# Fitting a minibinder to a DNA polymerase beta domain protein

A site that mixes hydrophobic side chains with charged ones poses two problems at once: a binder must cover the oily surface, and it must avoid burying a charge without a partner. The target here, a region of a DNA polymerase beta domain protein from Desulfurococcales, presented such a site to an 87-residue minibinder. All structures and effects described were computed predictions, not measurements.

Target sequence: MSREKVDPLIEEIITDFKNKIEEKLRIKIDEIIVFGSRARGDYRVDSDIDLIIISREWRGTILDRMKHIYKLWNYELDATLIPLKPDELEEKIHSSITLRDARKYWIRIKF

Starting binder: QDEDEDEDEIDEELREEMKSLVRSLARLAPGSSDDAIMILFDIFPDALPDISNSEDLKFVIWLLRKLKRRVIRRRRRRRRRRRRRRR

This is the structural model for those sequences.
Amino acid sequence: MSREKVDPLIEEIITDFKNKIEEKLRIKIDEIIVFGSRARGDYRVDSDIDLIIISREWRGTILDRMKHIYKLWNYELDATLIPLKPDELEEKIHSSITLRDARKYWIRIKF
Amino acid sequence: QDEDEDEDEIDEELREEMKSLVRSLARLAPGSSDDAIMILFDIFPDALPDISNSEDLKFVIWLLRKLKRRVIRRRRRRRRRRRRRRR
């Protein structure tokens, strides 16, 4: 079974959000990882969307990046947004049991 | 420029609120099975104590309050589901 499938509404939101980030911040998004209940499949209709947003072009601290992208989140569903560079993600995977456990059911959307 | 004394006092209040929210979430998060909060704590362990400006503190507090509401909402829904499924 393909594990890359999310609800079409969620895919539409993710695509729109990706485009907003790229347009407003003038960076390219390499990948968006869906985690949490929407990746595991145990979500409710009103469950939050949990995203790790991967770009080699992120600048500034993770806090700076979060401040910028949370301003762009303008959808009815609430979200957790984690903007990381690829090497930052790899570093955290090595040091975080929680992240390694979540990785078991990630849905990765590459661009 | 702005009065540094007033901003320092506000920063102390904001830092105490941030610390209180972090402790509250640390106690609530394991029982909630909420990956997002645990991952944020793994990603931000060095950043949270050293936030030096009021705008960053206010944003972090806003984010922590949002996460706390999420945990509380999730815990309430799980209790309601247990009650409805009792036989």

The binder's second helix laid A36, I39, L40 and I43 across a patch that included target F35, T80, I82 and L99. Its third helix set F59 among target L63, M66, K67 and Y70, and paired R70 with target D48 and D50. This design was the first lead, and each candidate was made from the lead of the moment. Swaps always refer to binder residues.

## I43S, L63Y, L67Q and R70D

The I43S/L63Y/L67Q/R70D candidate was predicted to bind far less avidly than the current lead. Binder R70 had formed salt bridges with target D48 and D50 and a hydrogen bond to T80. Aspartate gave these up and put a negative charge beside target D48, a plausible source of repulsion. Binder S43 also abandoned the packing against target I62 and I82, and the whole binder shifted.

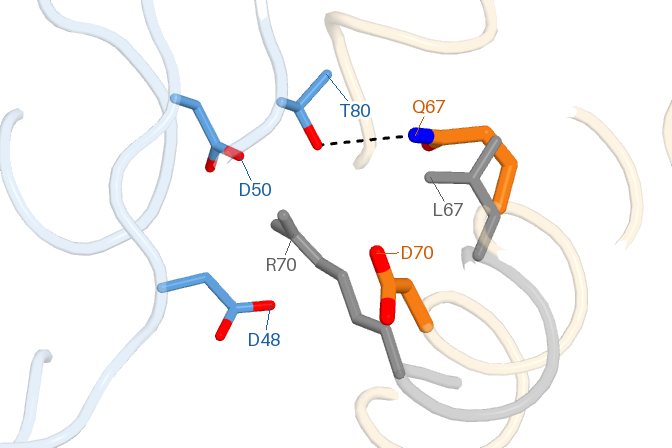
Binder swaps R70D and L67Q near target D48, D50 and T80, with old side chains gray, new ones orange and target residues blue. Here and below, any dashes link polar atoms that lie close in one sampled model; some don't hold up in repeat predictions, and the text doesn't count them.

## I39N, I43A, F44M and R70M

According to the prediction, the I39N/I43A/F44M/R70M candidate bound worse than the current lead. Binder N39 kept target F35 but lost T98 and L99, A43 only grazed the surface, and M44 let go of target M66. Methionine at position 70 could form no salt bridges, so both packing and charge pairing probably suffered.

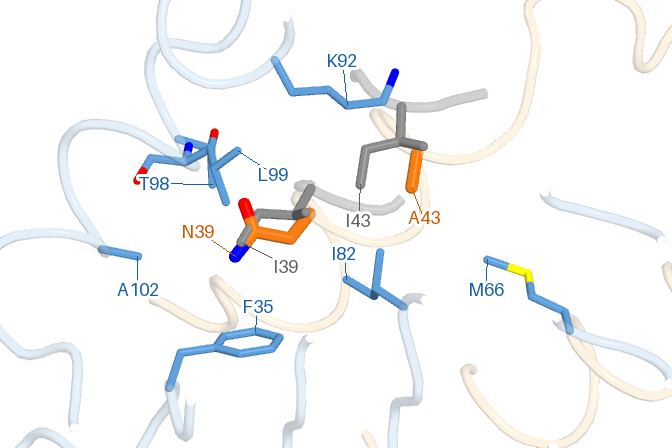
Binder I39N and I43A with target F35, I82, T98 and L99.

## L40V, D42H, I43E and F59W

With L40V, D42H, I43E and F59W, predicted binding weakened sharply. The shorter binder V40 scarcely reached target T80, and H42 lost a hydrogen bond to target S96. Binder E43 gained a salt bridge to target K92, apparently too little to compensate. W59 kept the same neighbors as phenylalanine, leaving its effect unclear.

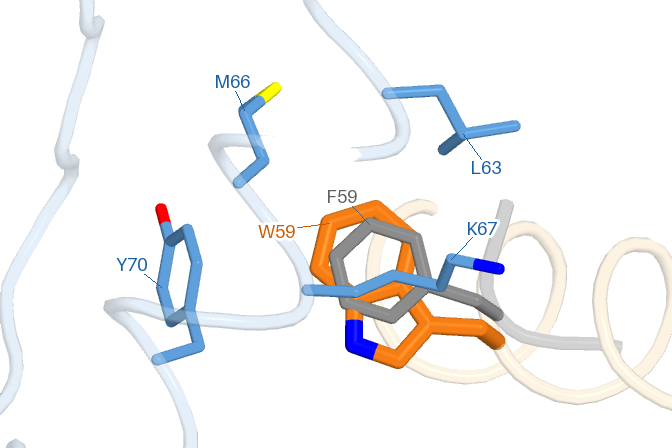
Binder F59W among target L63, M66, K67 and Y70.

## I43T, L48A, W62R and K66R

With I43T, L48A, W62R and K66R installed, the candidate was expected to prove an inferior binder. Binder W62 had rested against target Y70, whereas arginine found no lasting partner, which may explain the decline. Binder R66 traded a salt bridge with target D78 for one with D48, and T43 exchanged target I82 for K92. Binder position 48 stayed off the interface.

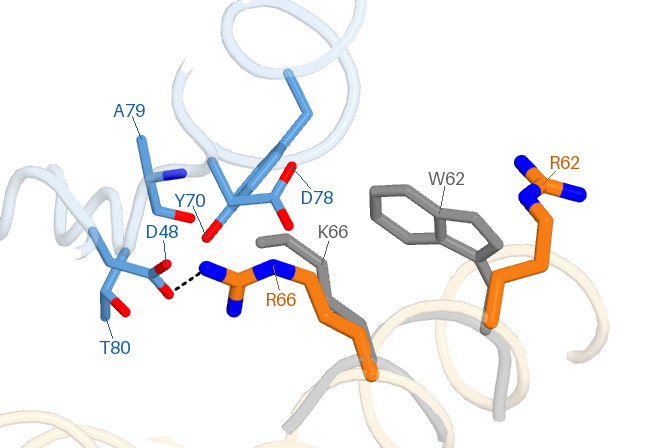
Binder K66R and W62R with target D48, Y70, D78 and A79.

## I39N, V60E, R70H and R74Y

The I39N/V60E/R70H/R74Y candidate was predicted to bind far less avidly than the current lead. It could not be placed reliably, so only the old contacts offered clues. Polar side chains replaced binder I39 and V60, which had covered target F35, L99 and L63. Histidine, short and mostly neutral, was also unlikely to preserve the salt bridges of binder R70.

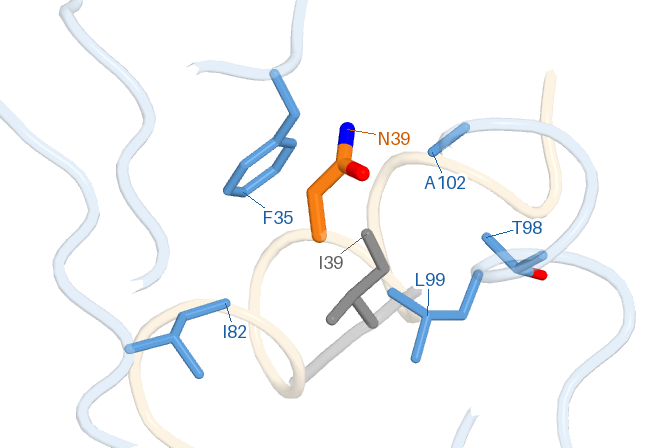
Binder I39N, laid onto the earlier design's pose, near target F35, T98 and L99.

## A36W, F44L, F59Y and L63Q

According to the prediction, the A36W/F44L/F59Y/L63Q candidate bound far worse than the current lead. Its position on the target was also uncertain. Binder A36 had fitted against target F35 and T80, where tryptophan may have been too bulky, although the other swaps all altered residues facing target M66 or Y70.

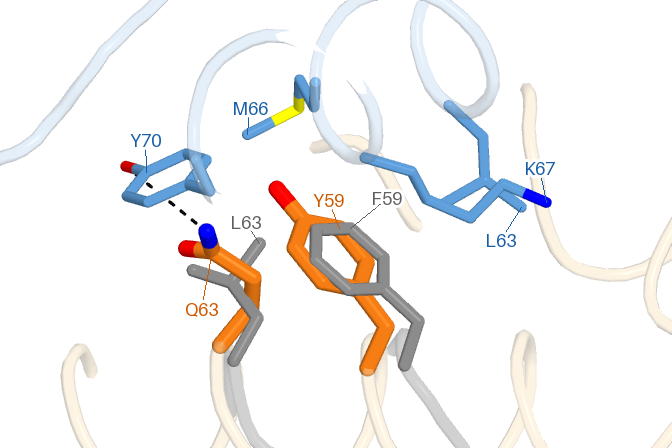
Binder F59Y and L63Q with target L63, M66, K67 and Y70.

## S32A, L40M, S52K and K66R

With S32A, L40M, S52K and K66R, predicted binding improved, and all four swaps entered the current lead. The flexible binder M40 retained target T80 and I82 while also reaching M66. In the binder's loop, K52 formed a salt bridge with target D64, where serine had made no lasting contact. Either gain could have helped. Binder R66 kept its hydrogen bond to the backbone of target A79 but lost the bridge to D78, and A32 lay off the interface.

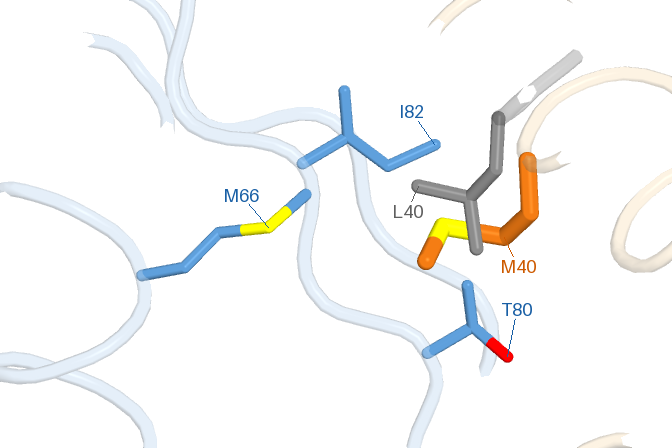
Binder L40M with target M66, T80 and I82.

## M40H, R66Q, R73M and R77K

With M40H, R66Q, R73M and R77K installed, the candidate was expected to prove a much poorer binder. The more polar, less flexible H40 only brushed target M66, T80 and I82. Replacing the three arginines removed the hydrogen bond to target A79 and salt bridges to target D48 and D46, so both binder helices probably lost grip.

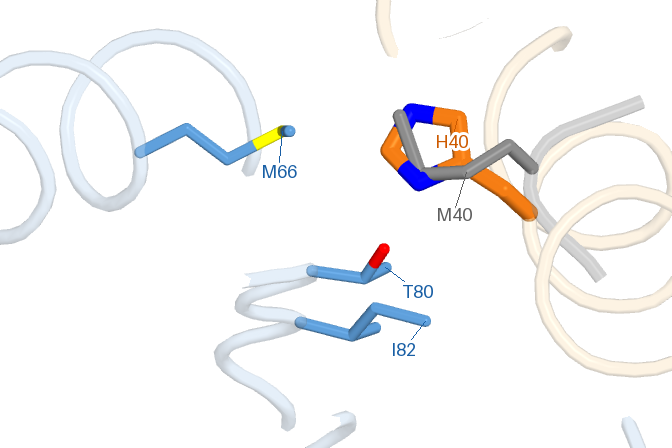
Binder M40H with target M66, T80 and I82.

## I39L, F59Y, L63F and R77K

The I39L/F59Y/L63F/R77K candidate was predicted to bind less avidly than the current lead. Binder L39 added target I52 to its neighbors, and F63 added target M66. However, Y59 retained only target K67, and binder positions 52, 55 and 77 lost their salt bridges. Even conservative swaps seemed able to disturb the fit.

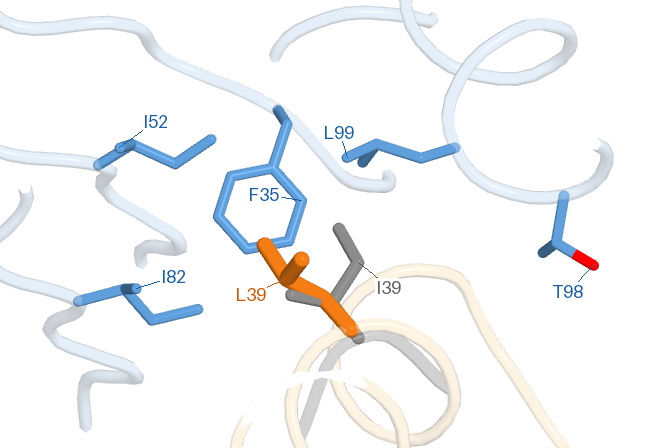
Binder I39L among target F35, I52, I82 and L99.

## E9P, M38T and E55S

According to the prediction, the E9P/M38T/E55S candidate bound about as well as the current lead, which was retained. Binder position 9 lay off the interface, and T38 met target T98 as methionine had. Binder S55 replaced a salt bridge to target K67 with a hydrogen bond, perhaps preserving enough of that interaction.

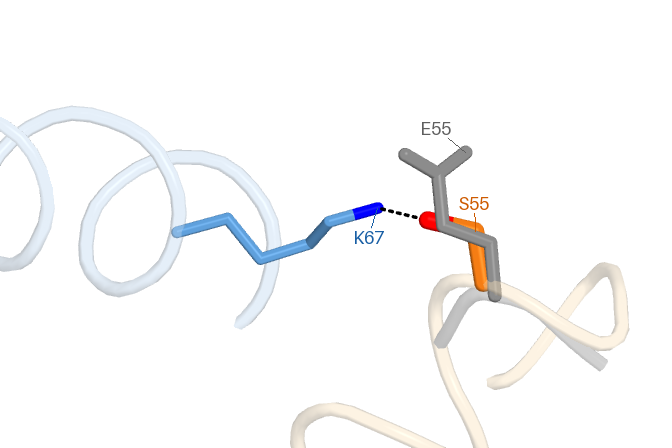
Binder E55S beside target K67.

## I43T, P45L and A47V

With I43T, P45L and A47V, predicted binding improved, making this candidate the current lead. Binder A47 had hardly reached target L63, but the larger valine packed against both I62 and L63. Binder T43 kept contact with target I82. L45 had no lasting partner, though removing proline may have steadied the binder's second helix. I43T had also appeared in a losing candidate, so its own contribution remained uncertain.

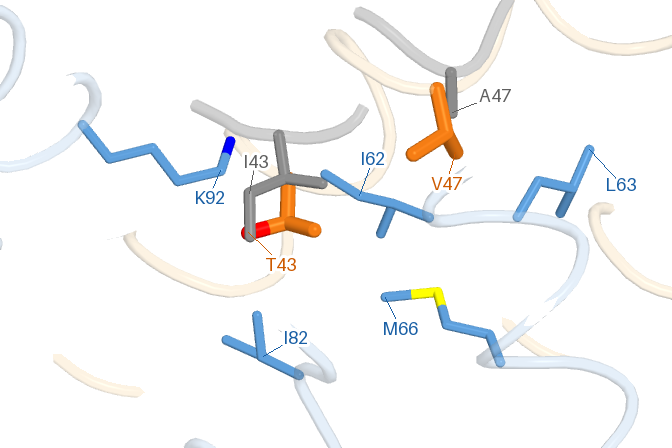
Binder I43T and A47V with target I62, L63 and I82.

## I39A, I51L, D56P and R66L

With I39A, I51L, D56P and R66L installed, the candidate was expected to prove a far weaker binder. No dependable arrangement of the complex emerged. Alanine shortened a side chain that had covered target F35, T98 and L99, and leucine could not reproduce the hydrogen bond to target A79. Proline removed a charge partner of target K67 and may have distorted the binder's third helix.

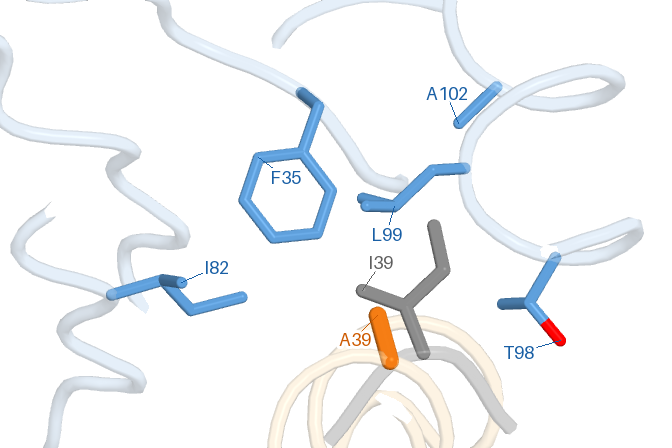
Binder I39A near target F35, T98 and L99.

## D35N, R70Q and R77M

The D35N/R70Q/R77M candidate was predicted to bind less avidly than the current lead. Each swap removed a charge. Binder N35 lost the salt bridge to target R40 and the hydrogen bond to Y105. Q70 hydrogen-bonded to target D48, apparently a poor substitute for arginine's salt bridges. M77 ended a like-charge encounter with target R44, but any benefit was outweighed.

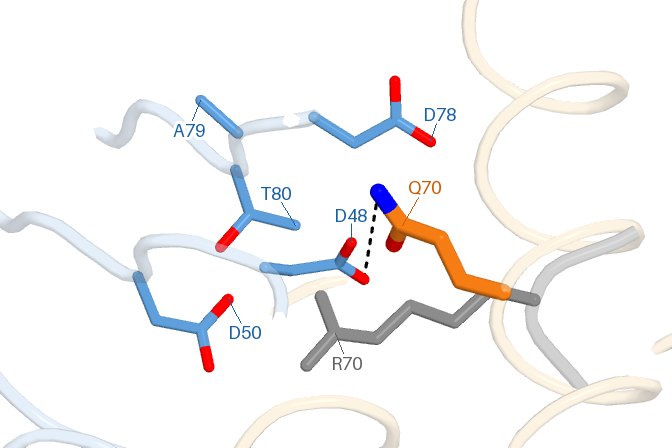
Binder R70Q with target D48, D50 and T80.

## I39A, V47M and I51M

According to the prediction, the I39A/V47M/I51M candidate bound worse than the current lead. Binder A39 still touched target F35 but no longer reached T98 or L99, probably leaving that patch underfilled. M47 exchanged target I62 for M66 and may have contributed too, while binder position 51 remained marginal.

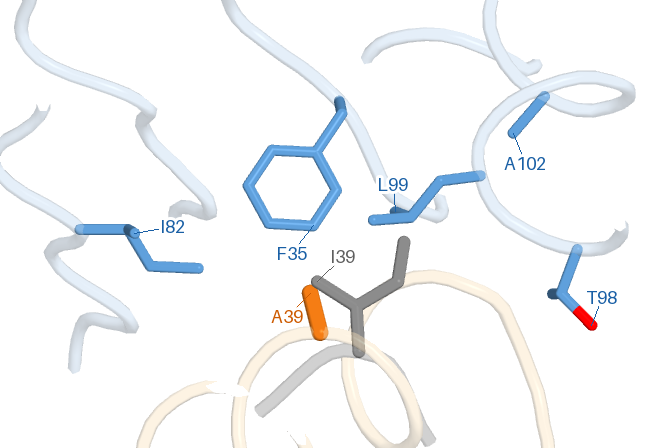
Binder I39A with target F35, I82, T98 and L99.

## M40L, F59A, R66K and R70M

With M40L, F59A, R66K and R70M, predicted binding weakened. Two swaps restored starting residues: L40 still met target T80, and K66 regained its salt bridge to target D78. The likelier costs were binder A59, which lost target L63, M66 and Y70, and binder M70, which could not pair with the target's aspartates.

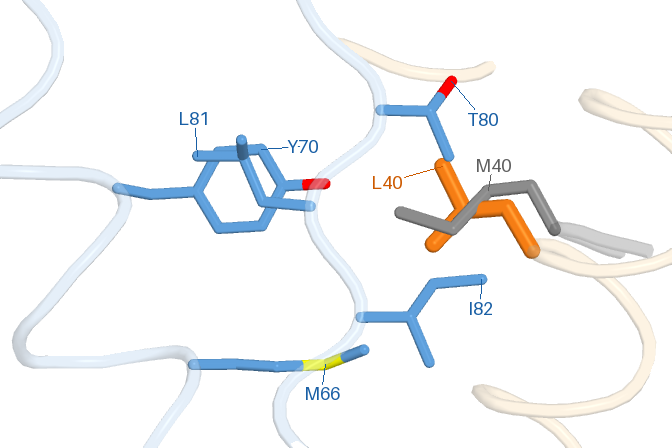
Binder M40L with target M66, T80 and I82.

## D50F, E55L, F59Y and R70K

With D50F, E55L, F59Y and R70K installed, the candidate was expected to prove an inferior binder. Binder F50 added packing against target I62, and Y59 gained a hydrogen bond to the backbone of target M66. Against this, L55 lost the salt bridge to target K67, and K70 kept both aspartate partners but lost the hydrogen bond to target T80. Binder D35 also parted from target Y105. The contacts did not settle which loss mattered most.

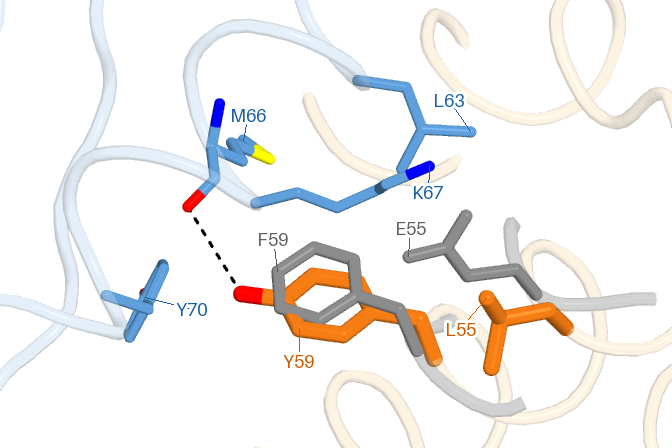
Binder F59Y and E55L with target L63, M66, K67 and Y70.

## The design with S32A, L40M, I43T, P45L, A47V, S52K and K66R

The best design overall carried these seven swaps. It had a confidently modelled interface and was predicted to bind far better than the starting design.

Final binder: QDEDEDEDEIDEELREEMKSLVRSLARLAPGASDDAIMIMFDTFLDVLPDIKNSEDLKFVIWLLRRLKRRVIRRRRRRRRRRRRRRR

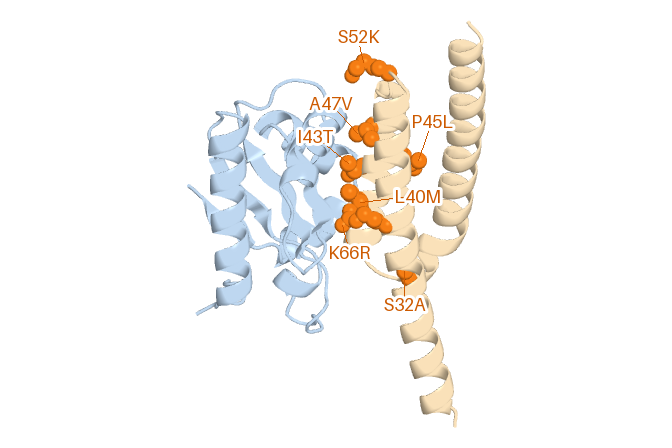
The final complex, with the target pale blue, the binder pale orange and side chains that differ from the start as orange spheres.

## What this target wants from a binder

Because swaps always came in groups, the preferences at single positions remained inferences. The predictions most consistently favored isoleucine at binder position 39, against target F35, T98 and L99; phenylalanine at 59, among target L63, M66, K67 and Y70; and arginine at 70, joining target D48, D50 and T80. Every candidate that changed one of these fared worse, even when the swap was conservative.

Around that core, the predictions favored a small binder residue at 36, methionine at 40 over target T80, valine at 47 against target I62 and L63, and tryptophan at 62 against target Y70. Binder position 43 accepted isoleucine or threonine, and 66 accepted lysine or arginine. Complementary charges completed the favored surface, with binder D35 facing target R40, K52 facing target D64, and D56 facing target K67.

The predictions disfavored candidates that shrank the central hydrophobic side chains or made them polar, neutralized or reversed the charge facing the target's aspartates, or put a bulky ring at binder position 36 or proline at 56.